Client: An arginine on a target loop sits among several binder aspartates. The target is an HxlR family transcriptional regulator from Bacteroidota: MANTYERKIPLLDCGHEYIRKVLYGRWKIILLIYIADGISRPGELARNIPQASRRVLDSQLGQLLKHELISKKVFEGAVQHVEYQLTDLGRSLMLVIRIMGKWGNDHIEQLRKTVK

My starting antibody Fv, numbered sequentially along each chain, is: VH: EVQLQESGPSLVKPSQTLSLTCSVTGDSITKHRWSWIRKFPGNKLEYMGYIDGDGDALYHPSLKSRISITRDTSKNQYYLQLNSVTTEDTATYYCASLPKGVWGAGTTVTVSS VL: DIVLTQSPATLSVTPGDSVSLSCRASQSIWFFVHWYQQKSHESPRLLIKYEGDLMSGIPSRFSGSGSGTDFTLSINSVETEDFGMYFCQQRQNPLRTFGGGTKLEIK

Predicted starting complex, target first:
């Protein structure tokens, strides 16, 4: 093996593997939901998710940005006025997230018993 | 439970400045966008603009030269200032949290000499 | 600017009728549309988020459908408390523009 000291596990080249990696992160789904709702400033997102450290939120936002599910928008008037918005790809993913949410809510009693 | 209440004058003379206050209870105004919306006679709604949780505002382009939205986080209030009013600014003014779908009761402002 | 065109401007019905209110966007807004009801002397009330997500406490006779540019609010078996103004609102852009409204009135 040409490089064995840091072994990279190959990705499965299928849509399920890609979506699994894209959505991996405790806060990514709620961040997408909040951004769709217009809670889109880094500070606003942090204040709405006090359970998460700012570093973790910034890391997951960075991953969403890298995957082009969100973009940054700069507005006139304020220094360092950063605001996230959904891209078209992000909006298409929200269709899937809404279906996931419906399924979770329809089965919430059963899920409460088995998911800790 | 988030609640919003508008306050301010019901009558303003042309060319003066309209100033309104929105008092918010049940949540912090630092969490998301807080909007001003008005309804004209004839039932047309106009989105005027917002102030976000970091204190930055965005305004409708048609109002940009006359409008200012500010806040006081210590009072959990945000404000509308609309300069150089005319009779066309006669409307019911609402403050609102659009992410939560919650509106104030509205305050009717008449611009008349 | 995203323009929302609502039709009809006025809809006269008898309680018990089923009705559909149209909202058409000037460009695709995907499913980012909200529906509001405003009765006389009241503030607007959010009925439906995101095309079809019924808000808590709103009767199940209300439903929303559509996608892209064409959206419909449906009321199955109109009740007397349903009369008033109905507005659609787009949420694609930060300036949350409204449709011109449909007045639902008793025939």
């Amino acid at each position: 093996m040409a490089n064995t000291y840091e072994r990279k596990i190959p990705l499965l080249d299928c849509g399920h593997e890609y979506i699994r990696k894209v959505l991996y992160g405790r806060w990514k789904i709620i961040l997408l939901i909040y951004i769709a709702d217009g809670i889109s400033r880094p500070g606003e997102l942090a204040r709405n998710i006090p359970q998460a450290s700012r570093r973790v939120l910034d890391s997951q936002l960075g991953q969403l940005l890298k995957h082009e599910l969100i973009s940054k928008k700069v507005f006139e008037g304020a220094v360092q006025h950063v605001e996230y918005q959904l891209t078209d790809l992000g909006r298409s993913l929200m269709l899937v997230i809404r279906i996931m949410g419906k399924w979770g809510n329809d089965h919430i009693e059963q899920l409460r018993k088995t998911v800790k | 439970e988030v609640q919003l209440q508008e306050s301010g004058p019901s009558l303003v003379k042309p060319s003066q400045t309209l100033s309104l206050t929105c008092s918010v209870t049940g949540d912090s105004i630092t969490k998301h966008r807080w909007s001003w919306i008005r309804k004209f006679p004839g039932n047309k709604l106009e989105y005027m603009g917002y102030i976000d949780g970091d204190g930055d505002a965005l305004y409708h382009p048609s109002l940009k030269s006359r409008i200012s939205i500010t806040r006081d986080t210590s009072k959990n209030q945000y404000y509308l200032q609309l300069n150089s009013v005319t009779t066309e600014d006669t409307a019911t003014y609402y403050c609102a949290s659009l992410p939560k779908g919650v509106w104030g009761a509205g305050t009717t402002v008449t611009v008349s000499s | 600017d995203i323009v929302l065109t609502q039709s009809p401007a006025t809809l006269s019905v008898t309680p018990g009728d089923s009705v559909s209110l149209s909202c058409r966007a000037s460009q695709s807004i995907w499913f980012f549309v909200h529906w509001y009801q405003q009765k006389s002397h009241e503030s607007p009330r959010l009925l439906i988020k995101y095309e079809g997500d019924l808000m808590s406490g709103i009767p199940s006779r209300f439903s929303g459908s559509g996608s892209g540019t064409d959206f419909t609010l449906s009321i199955n078996s109109v009740e007397t408390e349903d009369f008033g103004m109905y507005f659609c609102q787009q949420r694609q852009n930060p300036l949350r523009t409204f449709g011109g409204g449909t007045k639902l009135e008793i025939k």

Consultant: That is Arg41, salt-bridged to heavy Asp52, Asp54 and Asp56. All structures and binding effects here are predictions and may be mistaken.

Client: What about heavy Arg33Leu + heavy Asp52Met + light Tyr50Gly?

Consultant: Arg33 bonds to target Gly38, Ser40 and Glu83, Asp52 to Arg41, and Tyr50 to Ala36, Asp37 and Arg98. The variant is far inferior by the score, with no reliable docking. Removing so much polar anchoring probably explains it.

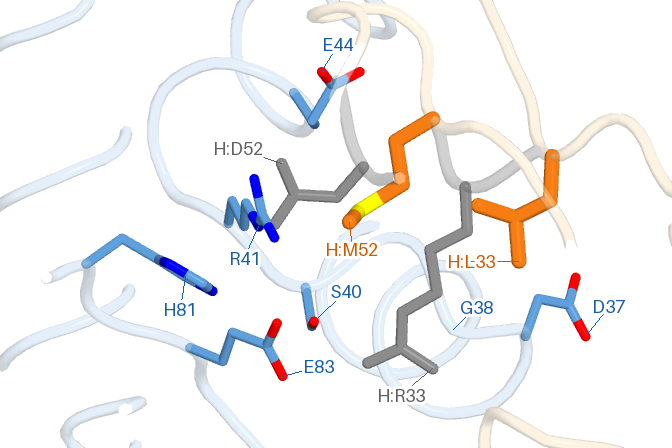
Heavy Arg33Leu + Asp52Met near target Gly38, Ser40, Arg41 and Glu83, with old side chains gray, new ones orange and target residues blue. Throughout, dashed lines are the polar contacts of just the one model drawn; the text follows the consensus of the predictions, so the two can differ.

Client: And heavy Lys31His + heavy Asp52Asn + light Trp30Glu?

Consultant: Lys31 meets target Asn48, Asp52 pairs with Arg41, and Trp30 lies against Asp88, Arg91 and Ser92. Binding is predicted to diminish. His31 adds a hydrogen bond to Asn48, but Asn52 loses the salt bridge and Glu30 has no lasting contact, losses that likely outweigh the gain.

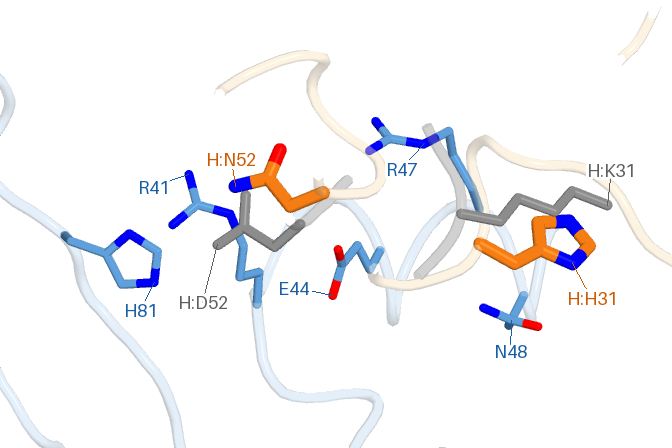
Heavy Lys31His + Asp52Asn near target Arg41, Arg47 and Asn48.

Client: Heavy Lys31Asp + heavy Asp56Gln + light Phe32Asp?

Consultant: Lys31's backbone bonds to target Asn48, Asp56 meets Arg41 and His81, and Phe32 rests on Leu86 and Arg91. This is predicted to diminish binding sharply, and no trustworthy pose emerges. Losing a charge pair and aromatic packing could both matter.

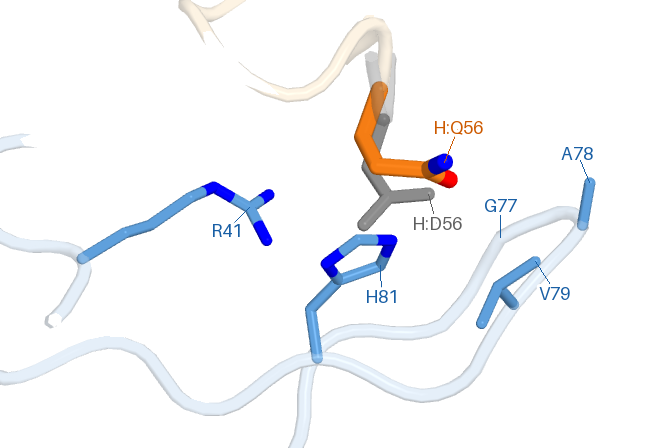
Heavy Asp56Gln near target Arg41 and His81.

Client: What if heavy Lys31Tyr alone changes that contact with target Asn48?

Consultant: By the score it is far inferior. The binder's placement becomes uncertain, so no contacts explain why.

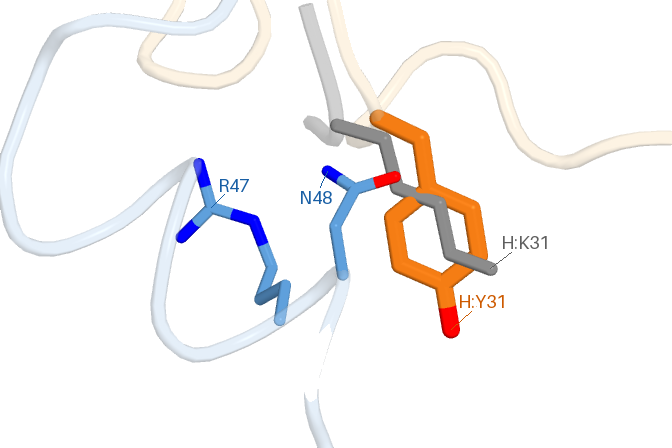
Heavy Lys31Tyr near target Arg47 and Asn48.

Client: Heavy Asp54, in CDR-H2, bridges target Arg41 and Arg47. How does Asp54Glu fare?

Consultant: It is predicted to boost binding and becomes the running best. Glu54 keeps the Arg47 salt bridge, only packs against Arg41, and hydrogen-bonds to Glu44's backbone. The extra methylene may position the charge better.

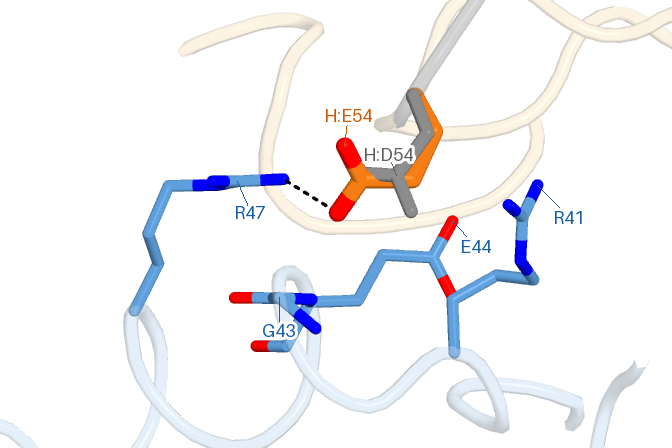
Heavy Asp54Glu near target Arg41, Glu44 and Arg47.

Client: Next, heavy Tyr50Leu + Gly53Ala + Ala57Ser?

Consultant: Tyr50 grazes target Glu83, Gly53's backbone bonds to Glu44 and Arg47, and Ala57 has no regular partner. The variant is far inferior by the score and finds no convincing pose. A methyl at 53 might crowd the target helix, though that swap isn't isolated.

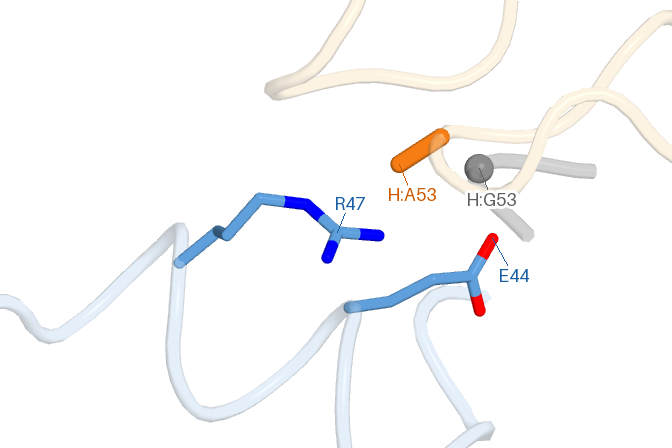
Heavy Gly53Ala near target Glu44 and Arg47.

Client: And heavy His32Glu + heavy Pro99Ala + light Phe31Asp?

Consultant: His32 touches target Ile39, Pro99 skims Asp37, and Phe31 covers Met94, Leu95 and Arg98. Superior by the score, this becomes the running best. Glu32 keeps Ile39, Ala99 packs against Asp37 and Ile39, and Asp31 takes over the Arg98 salt bridge from light Glu51 and Asp53. Light Lys49 also pairs with Asp37. Closer packing and rearranged charges may both help.

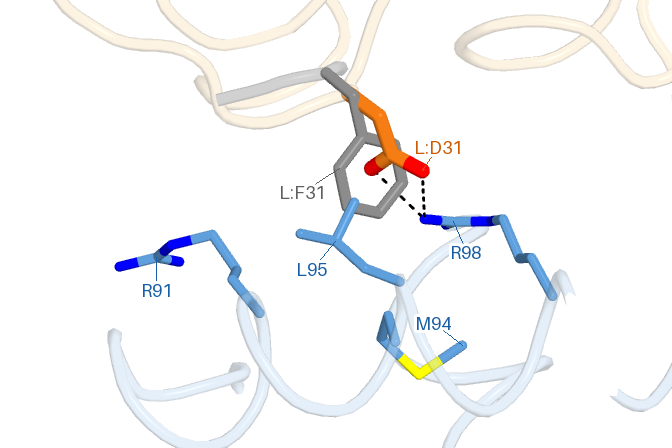
Light Phe31Asp near target Met94, Leu95 and Arg98.

Client: What about heavy Lys31Asn + Tyr50Leu + Asp56Glu?

Consultant: Lys31 now lies against target Arg47 and Asn48, Tyr50 brushes Glu83, and Asp56 meets Arg41 and His81. Predicted binding diminishes greatly. Asn31 keeps only its backbone bond, Leu50 has no stable contact, and Glu56 loses the Arg41 salt bridge. The hold on both arginines seems to loosen.

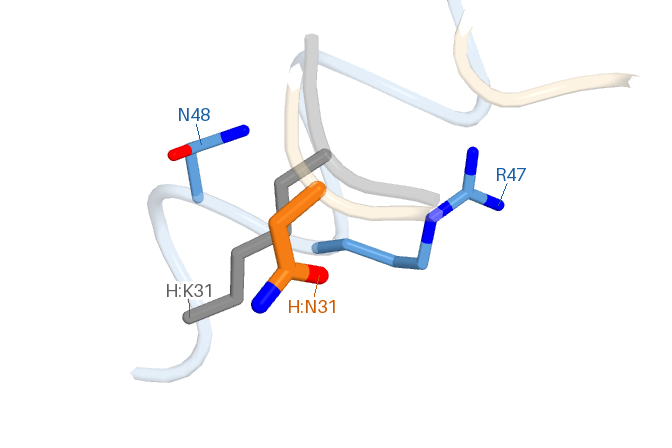
Heavy Lys31Asn near target Arg47 and Asn48.

Client: Heavy Leu98Asn + light Pro94Lys + light Arg96Trp, in the CDR3 loops?

Consultant: Leu98 just reaches target Asp37, Pro94 has no steady partner, and Arg96 bonds to Asp37's backbone. Together they are predicted to boost binding, and all enter the running best. Asn98 remains marginal and Trp96 loses the bond, but Lys94 forms a salt bridge with Glu83. That is a plausible cause, though untested alone.

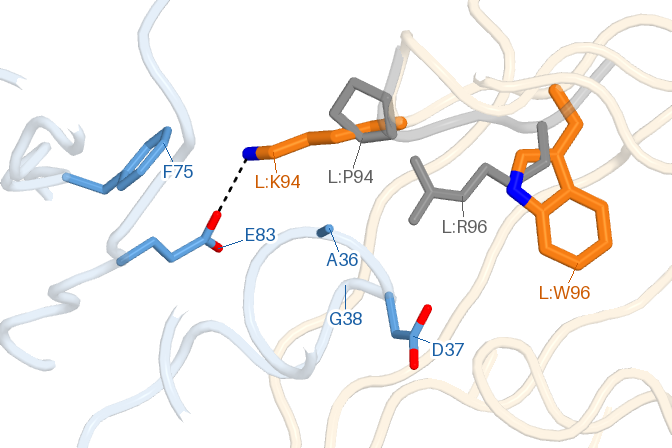
Light Arg96Trp + Pro94Lys near target Asp37 and Glu83.

Client: How about heavy Thr30Met + Arg33Phe + Gly53Tyr?

Consultant: Thr30 holds target Arg47, Arg33 bonds to Gly38, Ser40 and Glu83, and Gly53 to Glu44 and Arg47. The result is far inferior by the score. Met30 loses contact, while Phe33 and Tyr53 merely pack. Bulk apparently cannot replace those polar bonds.

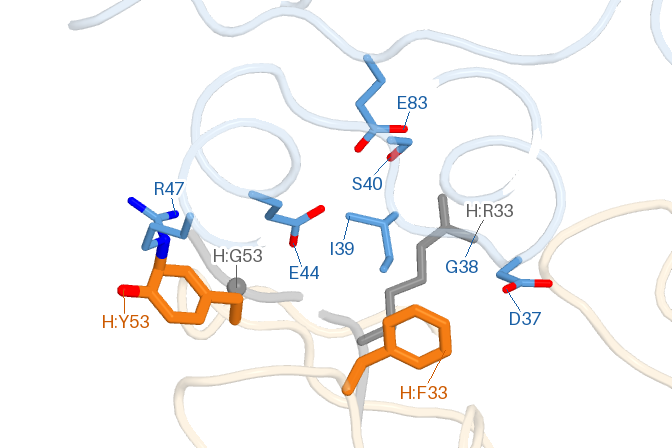
Heavy Arg33Phe + Gly53Tyr near target Gly38, Ser40, Glu44, Arg47 and Glu83.

Client: And heavy Lys31Tyr on the present running best, where the lysine touches target Arg47 and Asn48?

Consultant: The score is about level, so lysine stays. Tyr31 retains Arg47 packing and the backbone bond to Asn48. Tolerance for the ring evidently depends on the rest of the binder.

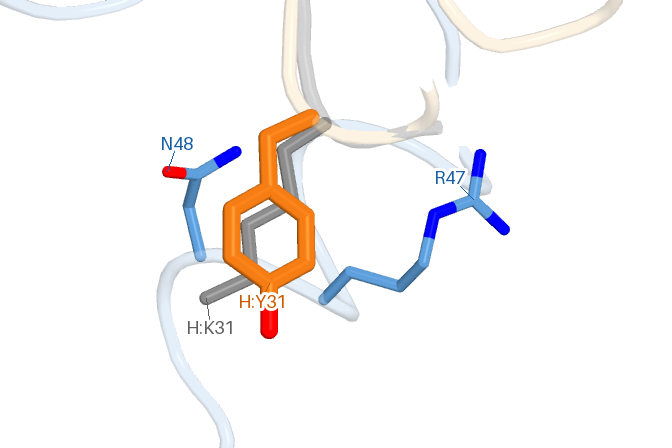
Heavy Lys31Tyr beside target Arg47 and Asn48.

Client: Light Asp31 packs against target Leu95 and Arg98 and pairs with the latter. What does Asp31Glu do?

Consultant: Predicted binding is essentially unchanged, and aspartate stays. Glu31 loses the packing but keeps the salt bridge, suggesting charge matters more than length here.

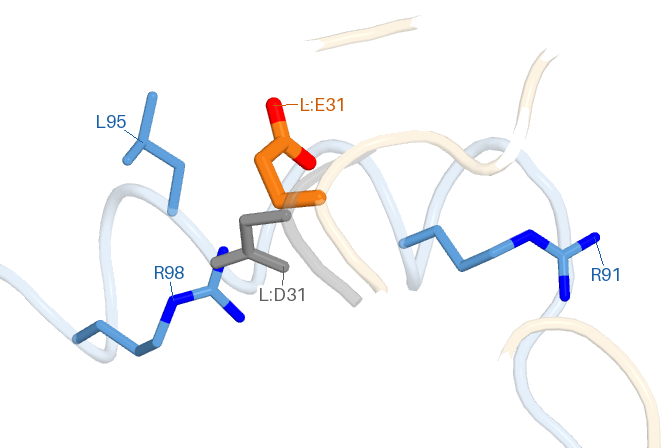
Light Asp31Glu near target Leu95 and Arg98.

Client: Heavy Gly53Leu alone, where the backbone bonds to target Glu44 and Arg47?

Consultant: That is predicted to diminish binding severely. Leu53 contacts Glu44 but loses the Arg47 bond, and heavy Thr30 and Lys31 lose packing against that helix. Along with the alanine and tyrosine variants, this suggests there is little room for a side chain.

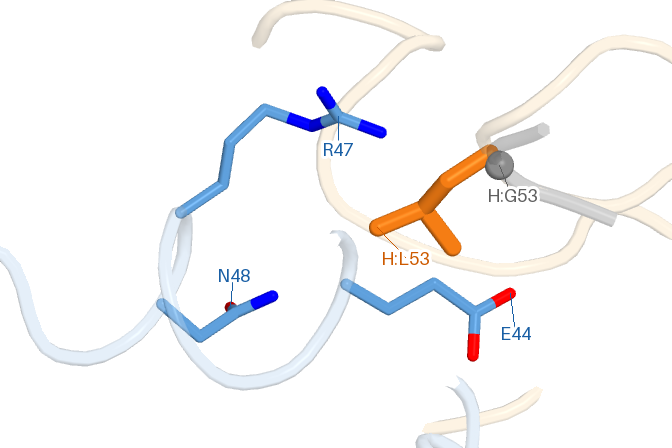
Heavy Gly53Leu near target Glu44, Arg47 and Asn48.

Client: What about heavy Lys31Arg + heavy Glu32Asp + light Asp31Leu?

Consultant: Lys31 meets target Arg47 and Asn48, Glu32 touches Ile39, and Asp31 pairs with Arg98. By the score, this is far inferior. Both heavy positions keep their contacts, while Leu31 packs against Met94 and Leu95. Arg98 loses its salt bridge, a likely cost.

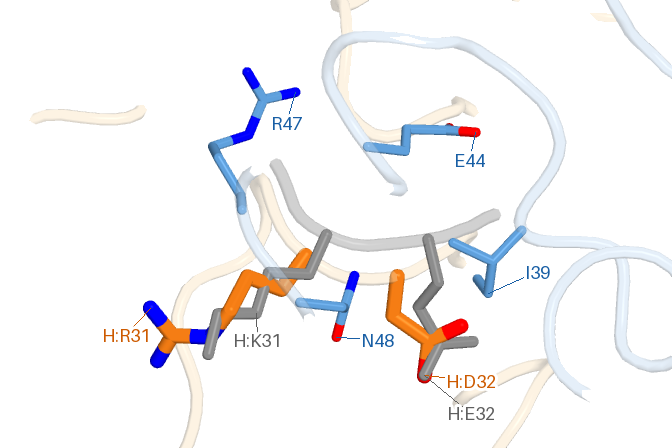
Heavy Lys31Arg + Glu32Asp near target Ile39, Arg47 and Asn48.

Client: And heavy Lys31Arg by itself, against target Arg47 and Asn48?

Consultant: It is neither superior nor inferior by the score, so lysine remains. Arg31 loses Arg47 packing but keeps its Asn48 contacts. The previous decline therefore probably involves heavy Glu32Asp, light Asp31Leu or both.

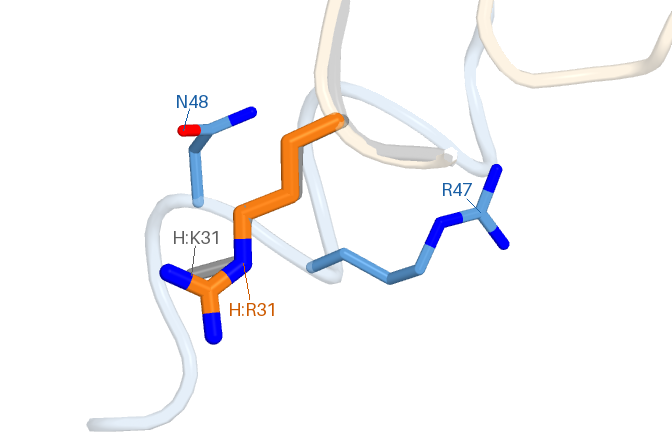
Heavy Lys31Arg near target Arg47 and Asn48.

Client: Which design is best overall?

Consultant: The one with heavy His32Glu + Asp54Glu + Leu98Asn + Pro99Ala and light Phe31Asp + Pro94Lys + Arg96Trp. It is far superior to the start by the score, with a confidently predicted interface: VH: EVQLQESGPSLVKPSQTLSLTCSVTGDSITKERWSWIRKFPGNKLEYMGYIDGEGDALYHPSLKSRISITRDTSKNQYYLQLNSVTTEDTATYYCASNAKGVWGAGTTVTVSS VL: DIVLTQSPATLSVTPGDSVSLSCRASQSIWDFVHWYQQKSHESPRLLIKYEGDLMSGIPSRFSGSGSGTDFTLSINSVETEDFGMYFCQQRQNKLWTFGGGTKLEIK

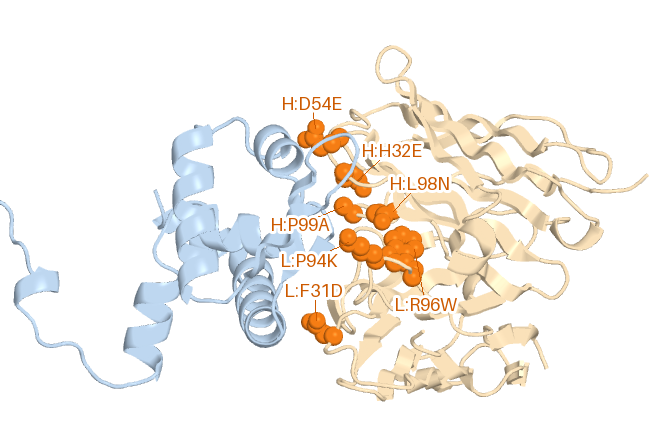
The whole final complex, target pale blue and binder pale orange, with side chains that differ from the start as orange spheres.

Client: So what does this target want?

Consultant: The predictions favor acids facing its arginines: heavy Asp52 and Asp56 at Arg41, heavy Glu54 at Arg47, and aspartate or glutamate at light 31 for Arg98. Its acids suit bases, with heavy Arg33 and light Lys94 at Glu83 and light Lys49 at Asp37. They also favor keeping heavy Gly53, whose backbone bonds to Glu44 and Arg47, and the aromatic light Trp30, Phe32 and Tyr50 along the target's helices. Heavy 31 accepts lysine, arginine or tyrosine in the final design. They disfavor bulk at heavy 53 and variants that trade salt bridges for neutral side chains, though the latter evidence comes from combined swaps.